Recognition of a bacterial Rieske domain protein by a minibinder

The target is a bacterial Rieske domain-containing protein: MSVQFPLTNLLPNRGVAALLPGDVQVAVFRTSDDRVYALSNIDPFSRAAVMSRGIVGDRDGVPVAVSPMHKNAFDLRTGVCVDDPEVSLAVFPVRVDAGMVMVGAP

The starting design is a minibinder of 91 residues: NKGEEQINGKIGKDYEKAAKIIKRVAERVKDEELKKEILEIAKESLEKAKKEGLVVYLSIFSDEKVAFINLFLRPGDEASLAPINVQAELN

A model of the two together, with the target as the first chain:
Amino acid sequence: MSVQFPLTNLLPNRGVAALLPGDVQVAVFRTSDDRVYALSNIDPFSRAAVMSRGIVGDRDGVPVAVSPMHKNAFDLRTGVCVDDPEVSLAVFPVRVDAGMVMVGAP
Amino acid sequence: NKGEEQINGKIGKDYEKAAKIIKRVAERVKDEELKKEILEIAKESLEKAKKEGLVVYLSIFSDEKVAFINLFLRPGDEASLAPINVQAELN
Repeated sequence: MSVQFPLTNLLPNRGVAALLPGDVQVAVFRTSDDRVYALSNIDPFSRAAVMSRGIVGDRDGVPVAVSPMHKNAFDLRTGVCVDDPEVSLAVFPVRVDAGMVMVGAP
Repeated sequence: NKGEEQINGKIGKDYEKAAKIIKRVAERVKDEELKKEILEIAKESLEKAKKEGLVVYLSIFSDEKVAFINLFLRPGDEASLAPINVQAELN
């Protein structure tokens, strides 16, 4: 079972936090071109559940979320930390259907 | 790191425990309007959770400068959004 919510609950360039079965915390982001992405909410450097408060941005055409802790940027498509490619966040399935965002477990 | 606190787990149906933890962290919030909003939403959300038998999962990180508060309420182990998902500066 996935979490679902109206796209209007997720402002452009913002994130929300969701909790999936098994206590898996996910940060769901919306970019200004209305694509949605889902990554782990756990910042791998601080181990704090803060990614949903991250800043959505762009690095050379690559959409990123920037952690509010330590300012590391993560590729929204792959979860890879752009400044430290050995570090990554889990990526979760997410889609928009009829104005509803649907986030599933990997 | 100095002054760091991290809570990340299932509180269950102990709504008073969840309220006490949130209140303790929120009392440190610098912005009085945000502090009031956090406390009000927490009270309303936990009262609803008590009525409906929802399970509380609480995720907090705080240090001397900032707190991140995520409150999740759900039936059993079902998926949910966080009615509180806040980054707040602390005194």

The site centres on a target strand bearing Ala17, Ala18 and Leu19, with Val3, Phe5, Asp23 and Gln25 nearby. It extends over target loops that present Ala48, Val50, Ser52, Arg53, Pro68 and Met69. The binder meets this surface with four strands and a loop, whose backbone pairs with the target strand. All structures, and all judgments of whether an edit strengthens, weakens or preserves binding, are computed rather than measured. Each variant is made from the running best, initially the starting design, and only improvements are carried forward.

The first variant carries Gln6→Pro and Leu81→Val, and its predicted affinity falls below the running best. Binder Leu81 lies against target Phe5 and Ala18, whereas the shorter valine reaches only Phe5. Proline gives up marginal contacts and may also disturb the binder's first strand.

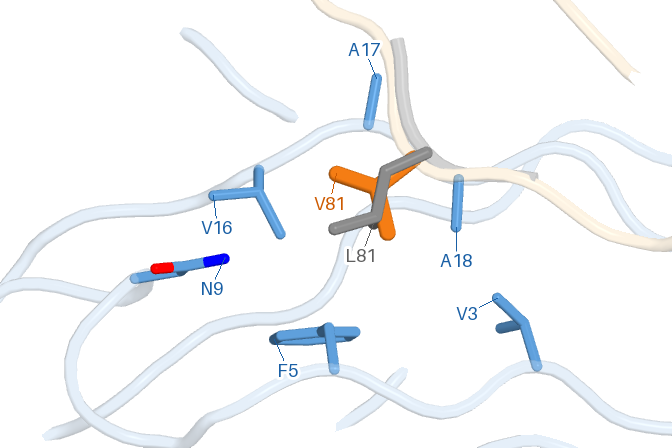
Leu81→Val is shown near target Phe5 and Ala18, with the old side chain gray, the new one orange and target residues blue. Each close-up shows one of several predicted models, with close polar atoms joined by dashes; the text counts only contacts that most of the models share.

For Ser59→Ala, Phe61→Tyr and Ser80→Val, the computed change in binding is negligible. Alanine loses a hydrogen bond to target Gln25, but tyrosine still covers target Ala48 and Met69, and valine preserves the backbone bond to target Leu19. The starting design stays.

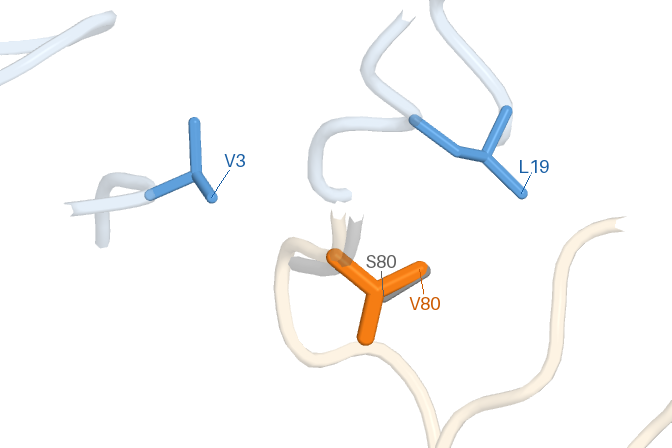
Ser80→Val is shown beside target Val3 and Leu19.

The variant with Phe68→Ser and Ser80→Ala is expected to bind far less strongly. On the binder's third strand, Phe68 nestles among target Val50, Arg53, Pro68 and Met69. Serine offers only a hydrogen bond to the backbone of target Ala49. Since alanine keeps the loop's backbone pairing, the missing ring is the likelier cause.

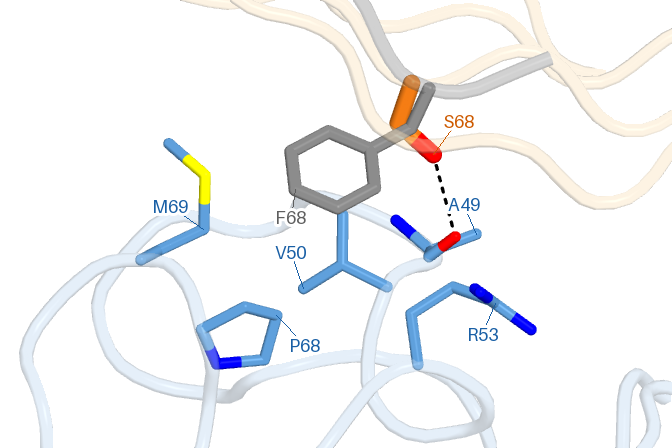
Phe68→Ser is shown among target Val50, Arg53, Pro68 and Met69.

Applied together, Ser80→Phe and Gln87→Trp are predicted to be highly detrimental. Tryptophan adds contact with target Pro68, but binder position 80 loses its backbone bond to target Leu19, and binder Asp77 leaves target Pro21 and Gly22. The added bulk may displace the loop.

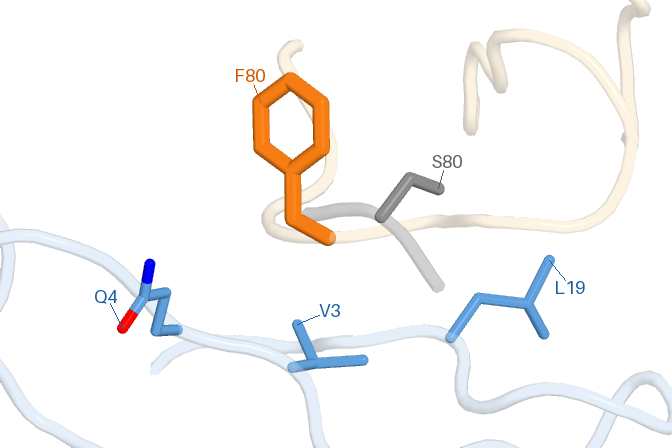
Ser80→Phe is shown beside target Val3, Gln4 and Leu19.

With Phe68→Tyr and Gln87→Glu, modelled binding appears diminished. Both residues keep their partners, including target Arg53, so the contacts do not explain the decline. Glutamate forms no salt bridge with that arginine despite its complementary charge.

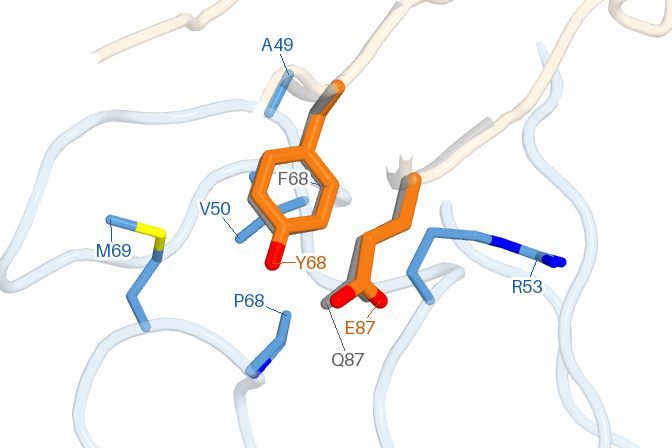
Phe68→Tyr and Gln87→Glu are shown near target Val50, Arg53 and Pro68.

A variant combining Phe72→Val, Ala79→Gly and Val86→Ala has far lower predicted affinity than the running best. Binder Phe72 ordinarily spans target Ala17, Ala18, Leu19 and Gln25, while binder Ala79 meets target Val3 and Leu20. Trimming both plausibly removes needed nonpolar surface, but no reliable complex emerges to inspect.

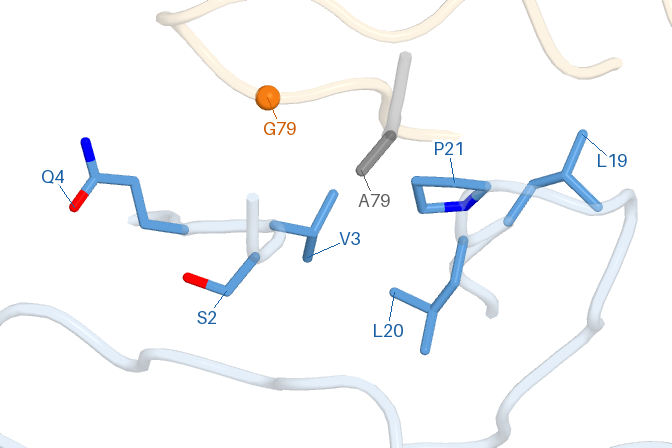
Ala79→Gly is overlaid on the earlier pose, near target Val3 and Leu20.

For Phe72→Thr and Leu81→Met, the computed change is a large decrease in binding. Again the binder cannot be placed with confidence. Small, polar threonine seems a poor substitute for a ring lying across the target strand, although methionine may share the blame.

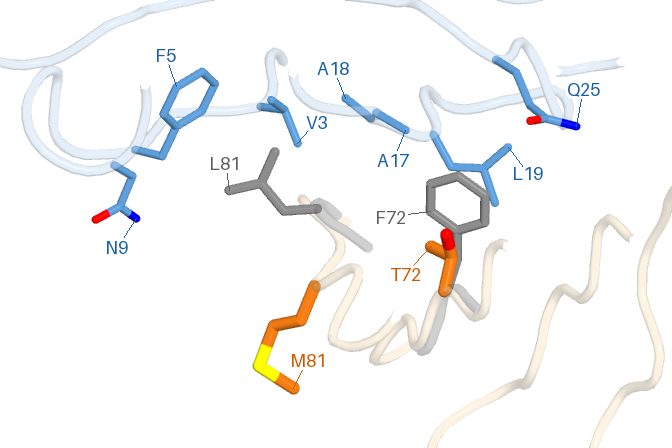
Phe72→Thr and Leu81→Met are overlaid on the earlier pose, near target Phe5, Ala18 and Leu19.

The Phe61→Ala, Ala82→Ile and Asn85→Thr variant is expected to bind much more weakly. Alanine no longer reaches target Met69, and isoleucine loses the backbone bond to target Ala17. On the binder's fourth strand, threonine lacks asparagine's hydrogen bonds to target Ser52 and Arg53. Any of these losses could matter.

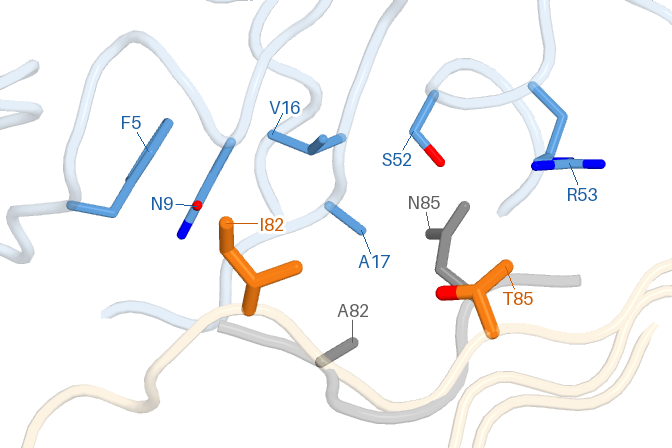
Asn85→Thr and Ala82→Ile are shown near target Ala17, Ser52 and Arg53.

Together, Gln6→Leu, Phe72→Leu and Arg74→Phe are predicted to harm binding severely. The bound arrangement is uncertain, but the edits remove both the ring over the target strand and the charge that pairs with target Asp23. Hydrophobic character alone seems insufficient here.

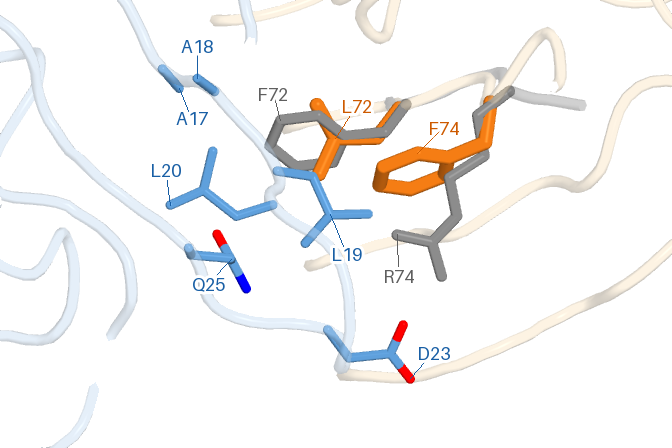
Arg74→Phe and Phe72→Leu are overlaid on the earlier pose, near target Leu19 and Asp23.

In the presence of Asn8→Gln, Ser80→Val and Gln87→Arg, modelled binding appears enhanced. The longer glutamine exchanges a hydrogen bond to target Gln25 for one to the backbone of target Arg47. Valine keeps the backbone pairing, and arginine still rests against target Arg53. Elsewhere, binder Lys10 gains a salt bridge to target Asp23, and binder Arg74 a bond to the backbone of target Leu20. No single edit can be credited, and all three pass into the new running best.

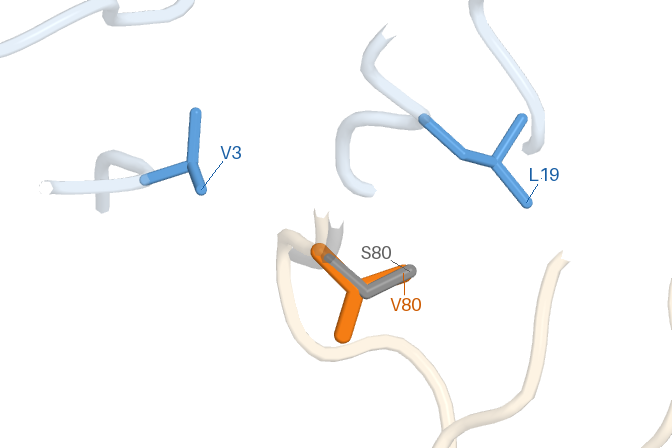
Ser80→Val is shown with target Val3 and Leu19.

A variant bearing Leu81→Trp and Arg87→Gln has lower predicted affinity than this running best. Tryptophan reaches further, adding target Gln4, Val16 and Val28, while glutamine stays against target Arg53. Binder Lys10 loses its salt bridge, however, so broader contact in one place may carry a cost in another.

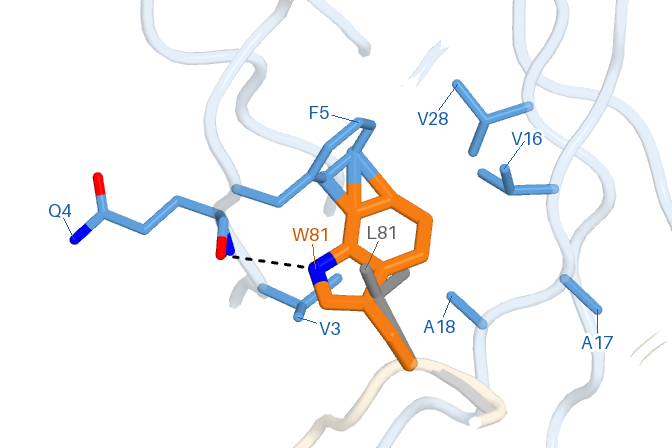
Leu81→Trp is shown among target Gln4, Phe5, Val16 and Val28.

For Phe72→Leu, Arg74→Glu and Asp77→His, the computed effect is a steep drop in binding. Leucine retains target Leu19 and Gln25 but uncovers Ala17 and Ala18. Glutamate replaces the salt bridge to target Asp23 with a potentially repulsive charge, and histidine lets go of target Pro21 and Gly22.

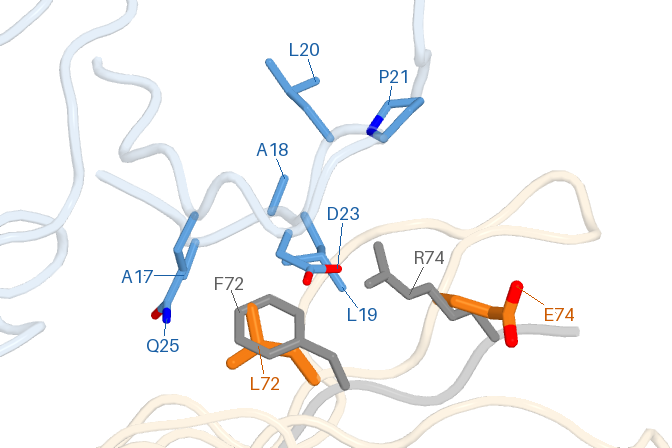
Phe72→Leu and Arg74→Glu are shown near target Leu19, Asp23 and Gln25.

The Ala82→Glu and Asn85→Leu variant is expected to bind far less tightly. Glutamate preserves the backbone pairing with target Ala17. Leucine resembles asparagine in size but lacks its amide, and the hydrogen bonds from this position to target Ala17 and Ser52 disappear, which probably contributes to the loss.

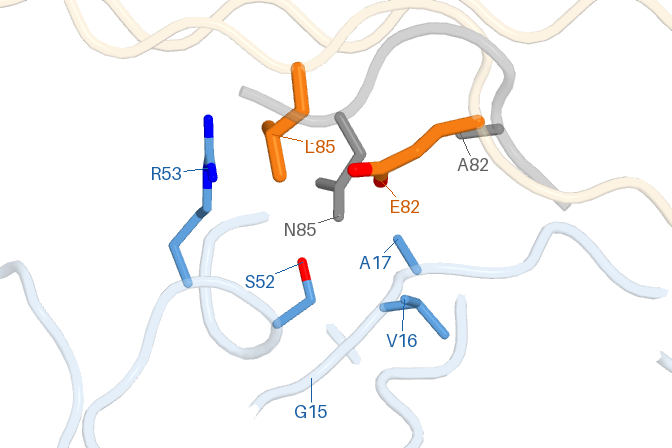
Asn85→Leu and Ala82→Glu are shown near target Ala17, Ser52 and Arg53.

Applied to the running best, Arg74→Lys and Ala79→Gln are predicted to be detrimental. Lysine keeps the salt bridge to target Asp23 but misses the backbone of target Leu20, suggesting that arginine supplies more than charge. Glutamine only grazes target Val3, where alanine fits against target Ser2, Val3 and Leu20.

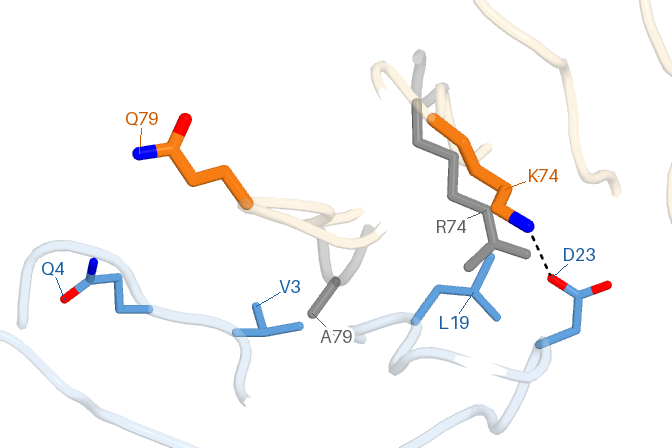
Ala79→Gln and Arg74→Lys are shown near target Val3 and Asp23, with the old binder overlaid on the new pose.

With Asn85→Gln and Arg87→Asp, modelled binding appears greatly diminished. Aspartate forms a salt bridge with target Arg53, and glutamine bonds to target Gly15, Ala17 and Ser52. Yet binder Asn70, Phe72 and Arg74 lose their respective contacts with target Ala49, Gln25 and Leu20. The local gains may pull the third strand out of position.

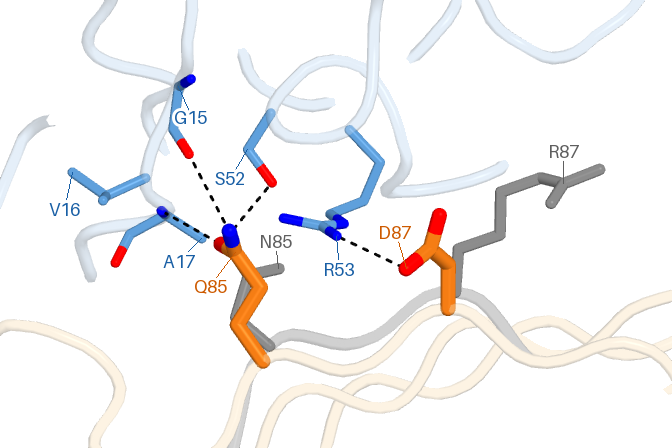
Asn85→Gln and Arg87→Asp are shown near target Gly15, Ser52 and Arg53.

A variant with Phe61→Tyr and Pro75→Lys has higher predicted affinity than the running best. Tyrosine covers target Ala48 and Met69 as phenylalanine does, and neither residue at binder loop position 75 holds a lasting contact. Binder Gln6 gains a hydrogen bond to the backbone of target Ser46, but that bond also arises in the earlier, neutral variant containing Tyr61. The contacts thus leave the gain largely unexplained. Both edits are carried forward.

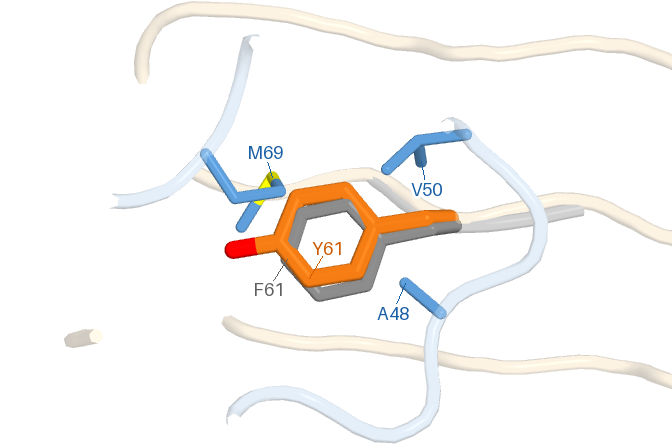
Phe61→Tyr is shown beside target Ala48, Val50 and Met69.

For Gln8→Phe and Val80→Ile, the computed change is a large loss of binding. Phenylalanine trades the hydrogen bond to target Arg47 for contact with target Ile42, and binder Lys10 loses its salt bridge. Isoleucine retains the backbone pairing, though its extra bulk may also contribute.

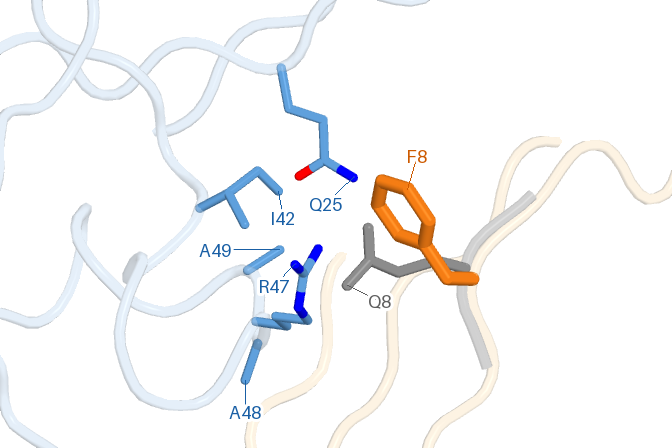
Gln8→Phe is shown near target Gln25, Ile42 and Arg47.

The Arg74→Pro, Leu81→Thr and Arg87→Ile variant is expected to bind less strongly. Isoleucine still touches target Arg53, but proline cannot reproduce the polar bonds to target Leu20 and Asp23. Threonine withdraws from target Phe5, and the backbone bond to target Leu19 shifts from binder Val80 to Ala79, suggesting that the loop slips.

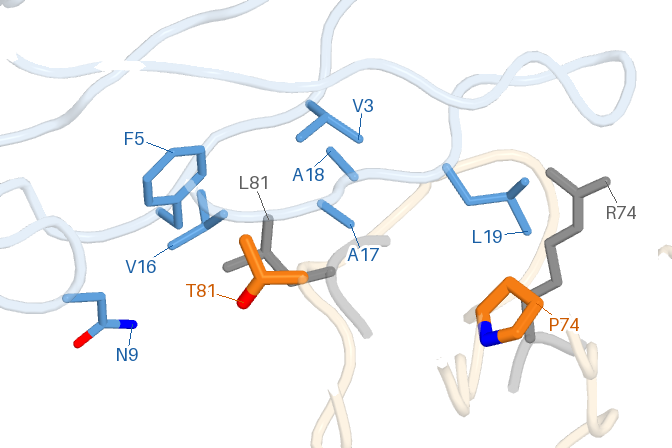
Leu81→Thr and Arg74→Pro are shown near target Phe5, Ala18 and Leu19.

The best design overall carries Asn8→Gln, Phe61→Tyr, Pro75→Lys, Ser80→Val and Gln87→Arg. Its interface is modelled with confidence, and it is predicted to bind better than the starting design. Its sequence is: NKGEEQIQGKIGKDYEKAAKIIKRVAERVKDEELKKEILEIAKESLEKAKKEGLVVYLSIYSDEKVAFINLFLRKGDEAVLAPINVRAELN

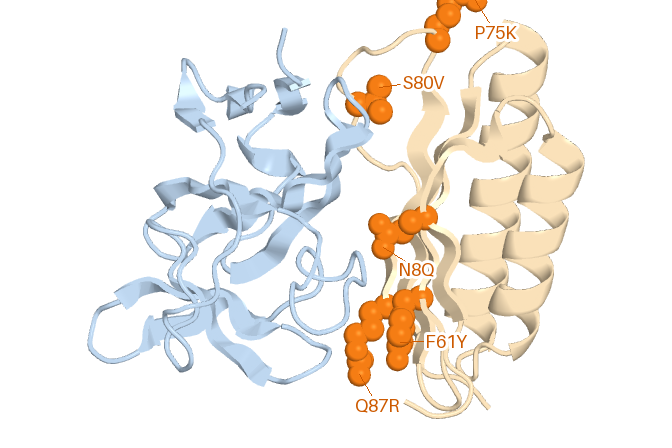
The final complex is shown with the target pale blue, the binder pale orange and side chains that differ from the start as orange spheres.

The predictions favor a binder with two aromatic anchors, Phe72 across the target strand and Phe68 against the target loops. Between strands, the binder should pair the backbones of positions 80 and 82 with target Leu19 and Ala17, using alanine at 79 and 82, a modest side chain such as valine at 80, and leucine at 81 to meet target Phe5. Polar groups need a suitable reach: binder Asn85 for target Ala17 and Ser52, binder Arg74 for target Leu20 and Asp23, and binder Gln8 for target Arg47. Binder Lys10 adds another salt bridge to target Asp23, and a ring at binder position 61 covers target Met69.

The predictions disfavor shrinking the anchors, crowding the loop, and replacing binder Arg74 or Asn85. Variants that offer target Arg53 an acidic partner at binder position 87 also fare worse. Because every variant combines edits, these preferences are inferences, but together they suggest that a new contact is seldom worth disturbing those already in place.